Side-chain recognition between a minibinder and a YdhG-like domain

The site on this YdhG-like domain-containing protein from Alphaproteobacteria posed a mixed chemical problem. A loop tryptophan offered a broad nonpolar face, yet it lay among arginines, glutamines and a histidine, whose polar groups are costly to strip of water. A partner had to reconcile both kinds of surface.

Target sequence: MRPFDDPNVASAYEAFAADTRSGALDLRDLVFATAQELQPAVSVTEALRWGQPAYLSPKGTTIRLGGHTSARFALFVHCQTRLIGEFTSAFPGADRIDGNRAILFDEVGQIDPVRHGWLIARALTYHR

Starting minibinder, 87 residues: SPFTLRELGEKFYRIFVEEEDTTKENLLSISRDIRAYFKRKGDKEMVRKAQEAIEELEKMKKLENSPELEDKLEAVYKGLKEKLAQQ

Predicted starting complex, target first:
């Protein structure tokens, strides 16, 4: 598990319900693993946006992780991006979706490193 | 001086889309400027959109994740883009 540099982000993870926290931490690991695997590797800044853990890159758009009223945890992207539309075109029917802003999860086993890593990689390089 | 529509659109884009200094206070400030602009133009639909975003923002003490707020802000942004395209 990657350590936290920002105590406010660490506090946000501690405030999650336990099943939200475990899913969000698994997605957090995937964000950093995906960034490291990109060519060239992408620097990720961890911060808070909208009160949620957020992952920022120099040429990307923000990823946020947290709970959701209709799921146990979620991967959020900005609703004005093409990311969800492109993702659902590439992987139709594979995930529960909230509009143009989120992939919804009910258990950690639903995280697919290939499919969700694909989305994360595109978010991290969105403005390239 | 009052902001032009283009200036309001650029400011809203930076706060909402680029997430530059996205706070409750900055979103309220730009939403109120947009409401005032369209009130002077007599555009009741844009006033309603801005007012709905203001009302959602006023429900919270600090900016929080809210699908309702995001929907209202998106409606304002799409409306601004539409009005800018008409000029």
């Amino acid at each position: 598990m990657r350590p936290f540099d920002d105590p406010n982000v660490a506090s946000a993870y501690e405030a999650f319900a336990a099943d939200t926290r475990s899913g969000a931490l698994d997605l957090r690991d995937l964000v950093f693993a995906t960034a490291q695997e990109l060519q060239p590797a992408v620097s990720v800044t961890e911060a808070l946006r909208w009160g949620q853990p957020a992952y920022l890159s120099p040429k990307g758009t923000t990823i946020r992780l947290g709970g959701h009223t209709s799921a146990r945890f979620a991967l959020f992207v900005h609703c004005q991006t093409r990311l969800i539309g492109e993702f659902t075109s590439a992987f139709p029917g594979a995930d529960r979706i909230d509009g143009n802003r989120a992939i919804l999860f009910d258990e950690v086993g639903q995280i697919d490193p290939v499919r969700h890593g694909w989305l994360i990689a595109r978010a991290l390089t969105y403005h390239r | 001086s009052p902001f032009t529509l283009r200036e309001l659109g650029e400011k809203f884009y930076r706060i909402f889309v680029e997430e530059e200094d996205t706070t409750k206070e900055n979103l309220l400030s730009i939403s109120r400027d947009i409401r005032a602009y369209f009130k002077r133009k007599g555009d009741k639909e844009m006033v309603r959109k801005a007012q709905e975003a203001i009302e959602e923002l006023e429900k919270m003490k600090k900016l929080e994740n809210s699908p309702e707020l995001e929907d209202k802000l998106e409606a304002v942004y799409k409306g601004l883009k539409e009005k800018l395209a008409q000029q």

All structures and effects on binding described here were computed, and none has been tested by experiment.

In the starting model, binder residues L63, L69 and E70 lay against target W50, while E19 and the backbone of N65 hydrogen-bonded to it. Binder E70 formed salt bridges with target R64 and R101, and D71 also paired with R101. Binder F16, E74 and Y77 met the target loop spanning H78, C79 and Q80. Every substitution was made in the binder, on the best variant so far, called the working design.

1. E74R replaced a helix 4 glutamate that touched target C79 and hydrogen-bonded to Q80. The calculation disfavored the mutant, and the starting design was retained. No reliable binding geometry emerged, so the loss could not be traced to particular contacts.

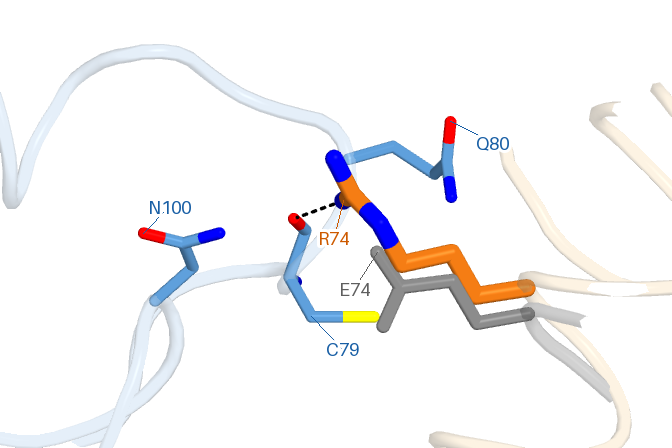
E74R near target C79, Q80 and N100, with the old side chain in gray, the new one in orange and target residues in blue. Throughout, dashed lines are the polar contacts of just the one model drawn; the discussion ignores those that don't recur across predictions.

2. E74A trimmed the same glutamate, beside target C79 and Q80, to a methyl group. This was a far better predicted binder and became the working design. Alanine only grazed those residues. Binder E70 exchanged its contacts with target W50 and R64 for one with C79, and binder T22 reached W50. Fitting a long, charged side chain here had probably cost more than its hydrogen bond repaid.

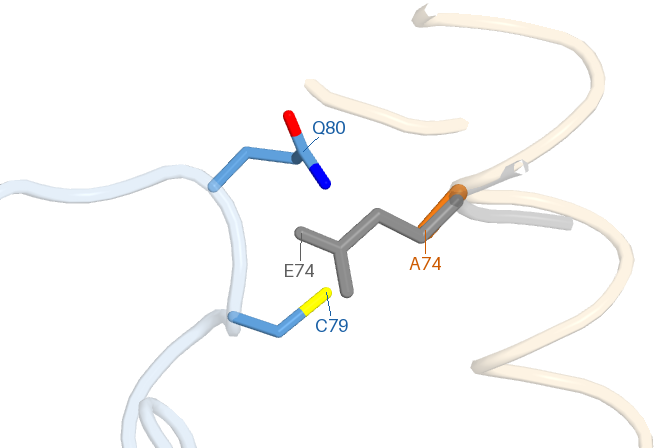
E74A beside target C79 and Q80.

3. E19S and L63V shortened two loop residues. E19 had hydrogen-bonded to target W50 and T62 and touched H78, while L63 had rested on W50. The pair was strongly disfavored by the calculation and was dropped. The mutant could not be placed with confidence. Reduced reach toward W50 was a plausible cause, but neither substitution could be singled out.

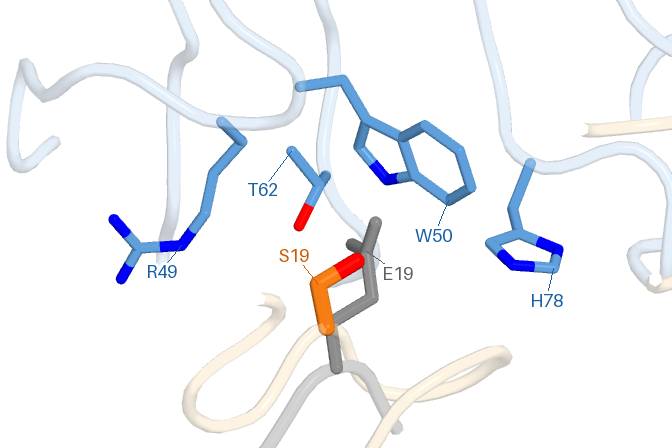
E19S with target R49, W50, T62 and H78.

4. L63A altered only the loop leucine lying against target W50. A much poorer predicted binder resulted, so leucine stayed. Alanine scarcely reached the tryptophan, and binder N65 lost its backbone hydrogen bond to W50 and its contact with Q52. Binder E19 left target T62 for R49, W50 and R64. The leucine seemed both to cover the tryptophan and to hold its own loop in register.

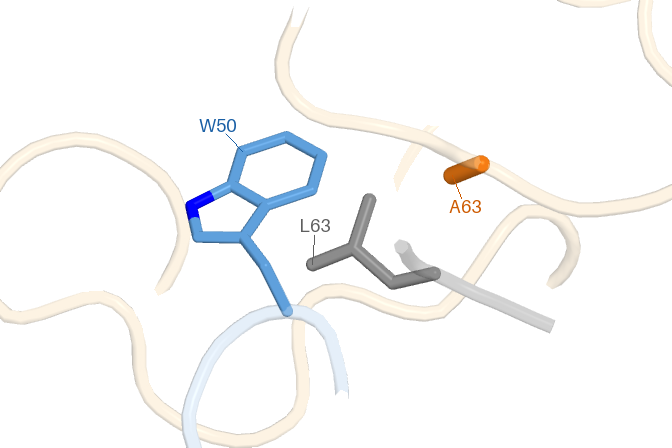
L63A next to target W50.

5. N65D placed a charge on a loop residue that shared a backbone hydrogen bond with target W50, touched Q52 and hydrogen-bonded to R64. Predicted binding was essentially unchanged, and the substitution was not adopted. Aspartate kept the W50 and Q52 contacts and formed salt bridges with target R64 and R101, but binder D71 lost its bridge to R101. The new ion pairs may simply have replaced interactions of similar worth.

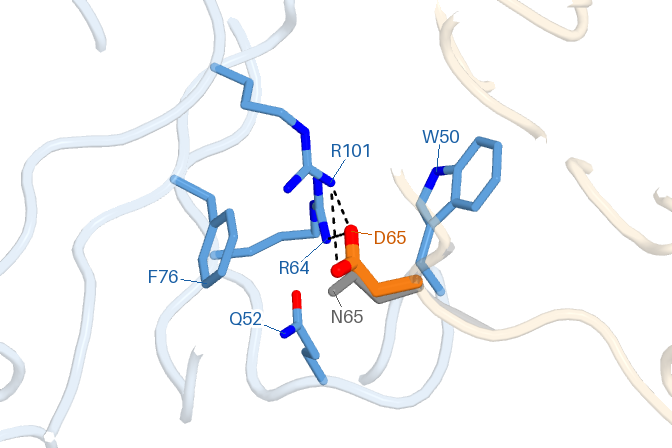
N65D among target W50, Q52, R64, F76 and R101.

6. E70W exchanged the helix 4 glutamate that lay against target C79 and formed a salt bridge with R101. The calculation disfavored it heavily, and glutamate was kept. The model gave no dependable arrangement of the complex. Lost charge pairing and the bulk of the indole were both possible causes.

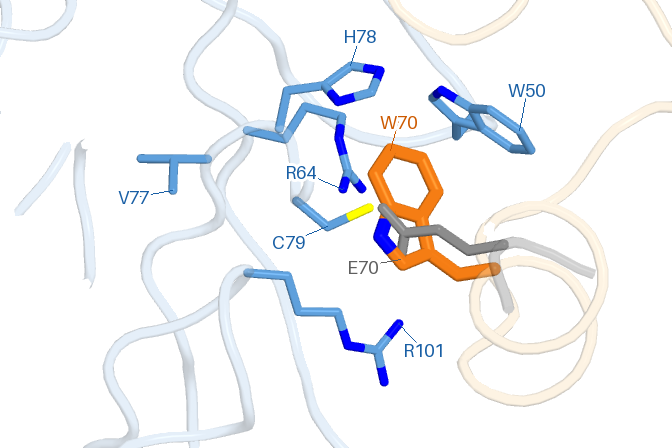
E70W with target W50, R64, V77, H78, C79 and R101.

7. L69F put an aromatic ring in place of a helix 4 leucine touching target W50. The mutant was a far poorer predicted binder and was set aside. Phenylalanine still met W50, and binder L73 joined it, among other new contacts. However, binder N65 lost its backbone bond to W50, and E70 left target C79. The larger ring may have wedged the partners out of alignment.

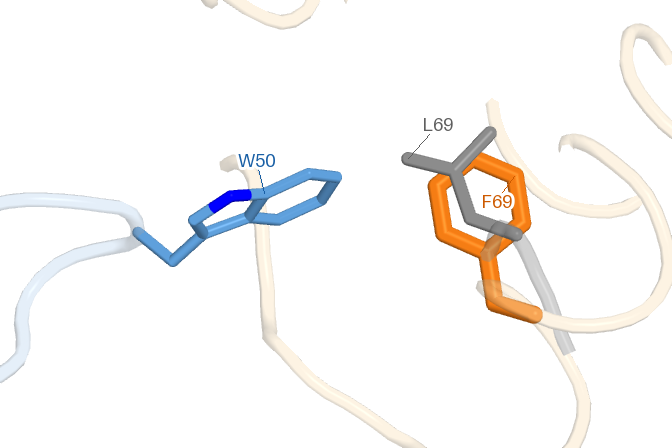
L69F beside target W50.

8. N65Y replaced the loop asparagine that contacted target Q52, R64 and the backbone of W50. It was favored by the calculation and joined E74A in the working design. Tyrosine preserved the backbone bond and lay against target Q52, R64 and F76. Binder L27 and L73 came onto W50 as L69 withdrew. The gain probably came from covering the target's strand surface with a flat ring, which neither asparagine nor aspartate could supply.

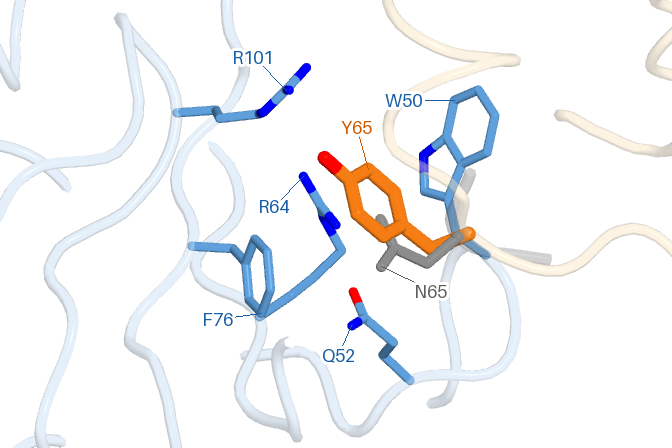
N65Y among target W50, Q52, R64, F76 and R101.

9. E70Q and A74H were combined in helix 4. E70 had touched target C79 and paired with R101, while A74 had only brushed C79 and Q80. The calculation strongly disfavored the mutant, and neither substitution was kept. Q70 lay on target W50, without the salt bridge. H74 hydrogen-bonded to target Q80, which lost its contact with binder F16. Neutralizing position 70, crowding position 74, or both could have been responsible.

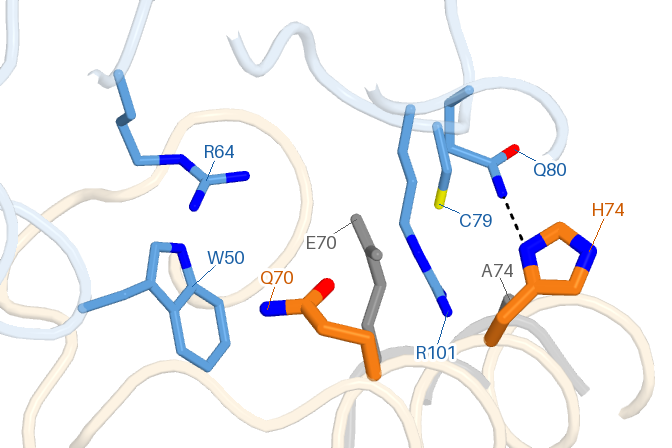
E70Q and A74H with target W50, R64, C79, Q80 and R101.

10. E18K reversed the charge of a helix 1 residue with no persistent target contact. The calculation was about neutral, and the working design stood. Lysine made only glancing contact with target H127, suggesting a peripheral position where charge mattered little.

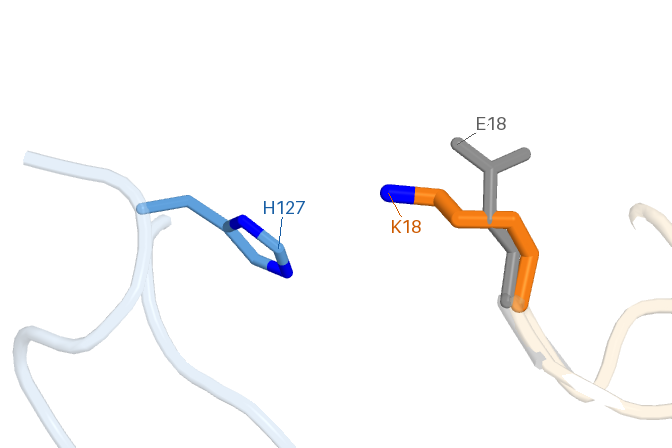
E18K near target H127.

11. F16Y in helix 1 was paired with D71L in helix 4. F16 had touched target W50, H78 and Q80, with a backbone hydrogen bond to H78, and D71 had paired with R101. This much poorer predicted binder was discarded. Y16 kept its predecessor's contacts and added a hydrogen bond to Q80, but L71 hardly reached R101, and binder Y65 slipped off target R64. The lost salt bridge was a reasonable suspect, although a cost from the new hydroxyl could not be excluded.

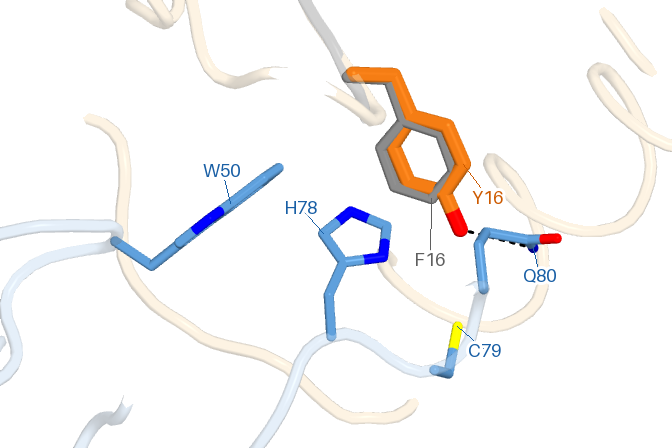
F16Y with target W50, H78, C79 and Q80.

12. V17K and E19F changed a helix 1 valine touching target Q80 and the loop glutamate that engaged W50, T62 and H78. Predicted binding stayed about level, and the pair was not carried forward. K17 only skimmed target H78 and H127. F19 lay against W50, R64 and H78, with a backbone bond to W50. Binder E18 and E20 gained hydrogen bonds, while F16 and T22 left W50. Gains and losses apparently balanced as the loop rearranged.

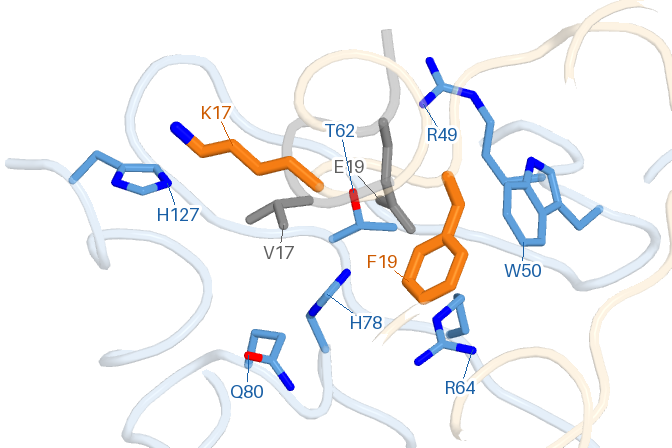
E19F and V17K with target R49, W50, T62, R64, H78, Q80 and H127.

13. P67W and A74T enlarged two helix 4 residues in faint contact with the target, P67 with R101 and A74 with C79 and Q80. The mutant was sharply disfavored by the calculation and was not retained. Neither new side chain gained a firmer contact, and binder F16 separated from target Q80. These modest changes did not explain so large a loss or show which substitution caused it.

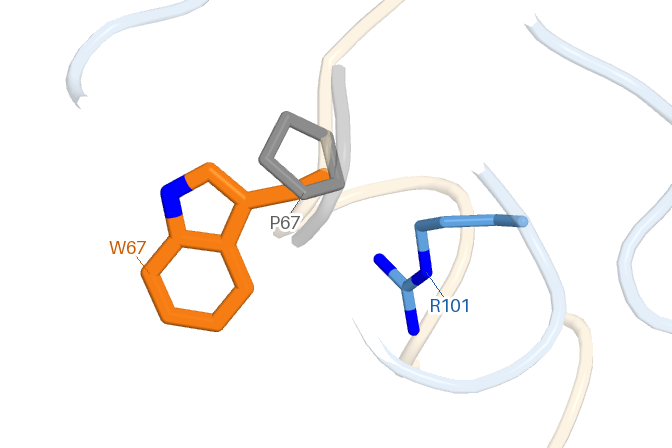
P67W near target R101.

14. Y65R and A74L replaced the tyrosine engaging target W50, Q52, R64 and F76 and the alanine near C79 and Q80. The result was a far poorer predicted binder, leaving the working design as it was. R65 touched W50 without the backbone bond and brought its positive charge close to target R64. L74 pressed against C79 and Q80, while binder F16 lost contact with W50 and Q80. Repulsion and crowding were both plausible, and their effects could not be separated.

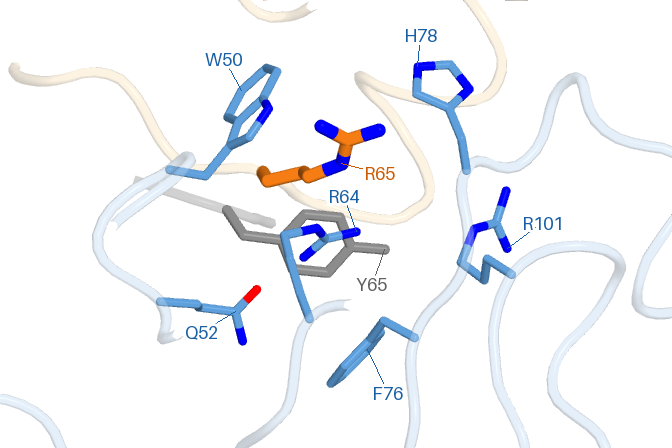
Y65R among target W50, Q52, R64, F76, H78 and R101.

15. E64Q neutralized a binder loop glutamate at the fringe of target W50. It made no appreciable difference to predicted binding, and glutamate remained. Glutamine only brushed target W50 and G51, so this charge probably contributed little.

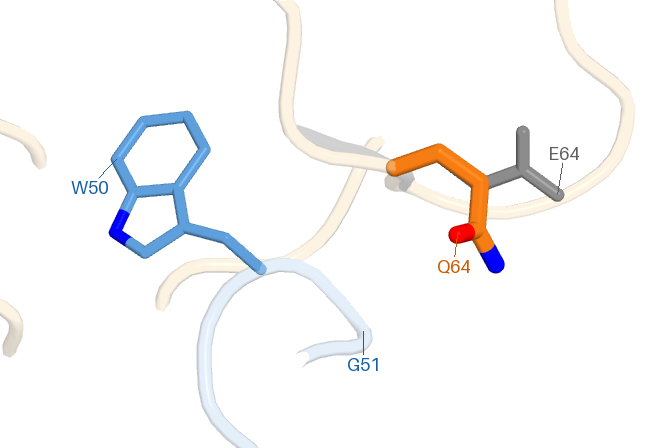
E64Q beside target W50 and G51.

16. A74R changed only the helix 4 alanine near target C79 and Q80. The calculation disfavored it by a wide margin, and alanine stayed. Arginine touched C79 but lay close to the like charge of target R101. Repulsion probably added to a steric cost, since the oppositely charged glutamate had also fared much worse than alanine.

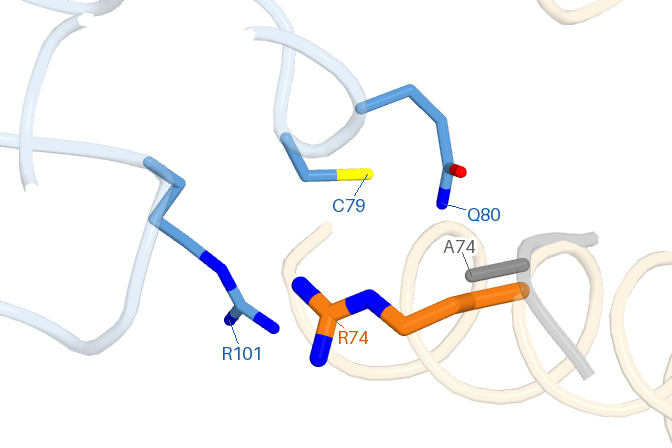
A74R with target C79, Q80 and R101.

17. T22L and L69A altered a loop threonine resting on target W50 and a helix 4 leucine that by now scarcely met it. The mutant was a better predicted binder, and both substitutions were adopted. L22 lay against target R49 and W50, and A69 settled on W50. Binder E70 regained its salt bridge to target R64, although F16 and L27 left W50 and E19 lost its hydrogen bond there. Leucine may have improved nonpolar coverage while alanine let the helix approach, but neither was tested alone.

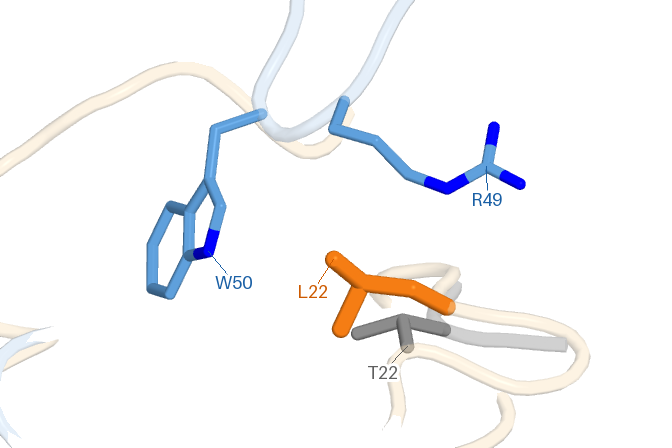
T22L beside target R49 and W50.

The best design of the series carried T22L, N65Y, L69A and E74A. It was a far better predicted binder than the start, and its interface was modeled with confidence.

Final sequence: SPFTLRELGEKFYRIFVEEEDLTKENLLSISRDIRAYFKRKGDKEMVRKAQEAIEELEKMKKLEYSPEAEDKLAAVYKGLKEKLAQQ

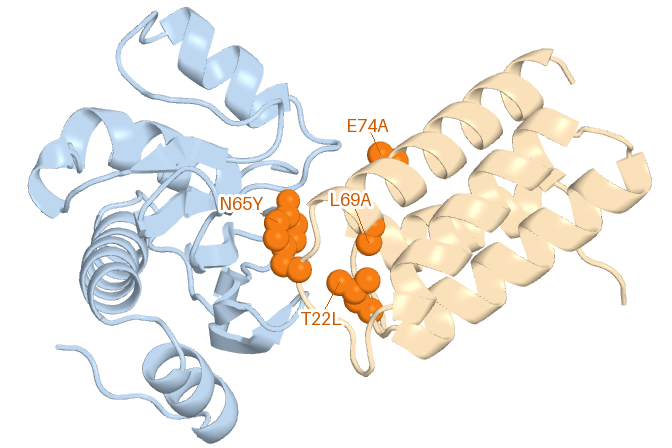
The final complex, with the target in pale blue, the binder in pale orange and the side chains that differ from the start as orange spheres.

The predictions favored a binder that surrounded target W50 with aliphatic groups, here L22, L63, A69 and L73. Size mattered in both directions, since alanine at 63 and phenylalanine at 69 were each strongly disfavored. Both disrupted the backbone hydrogen bond between binder position 65 and W50. Tyrosine suited position 65 best among the residues tried, keeping that bond while covering target Q52, R64 and F76.

Around this center, the favored design presented acidic E70 and D71 to the target's arginines, and F16, V17 and Y77 to the loop bearing H78 and Q80. Binder E19 hydrogen-bonded to target T62, though phenylalanine was tolerated there alongside V17K. Binder positions 18 and 64 accepted changes of charge. Position 74 was best left as alanine, as every variant with a larger residue there fared worse, some with a second substitution present. The predictions thus argued against bulk at 74, positive charge beside target R64 or R101, and giving up the acids that paired with those arginines.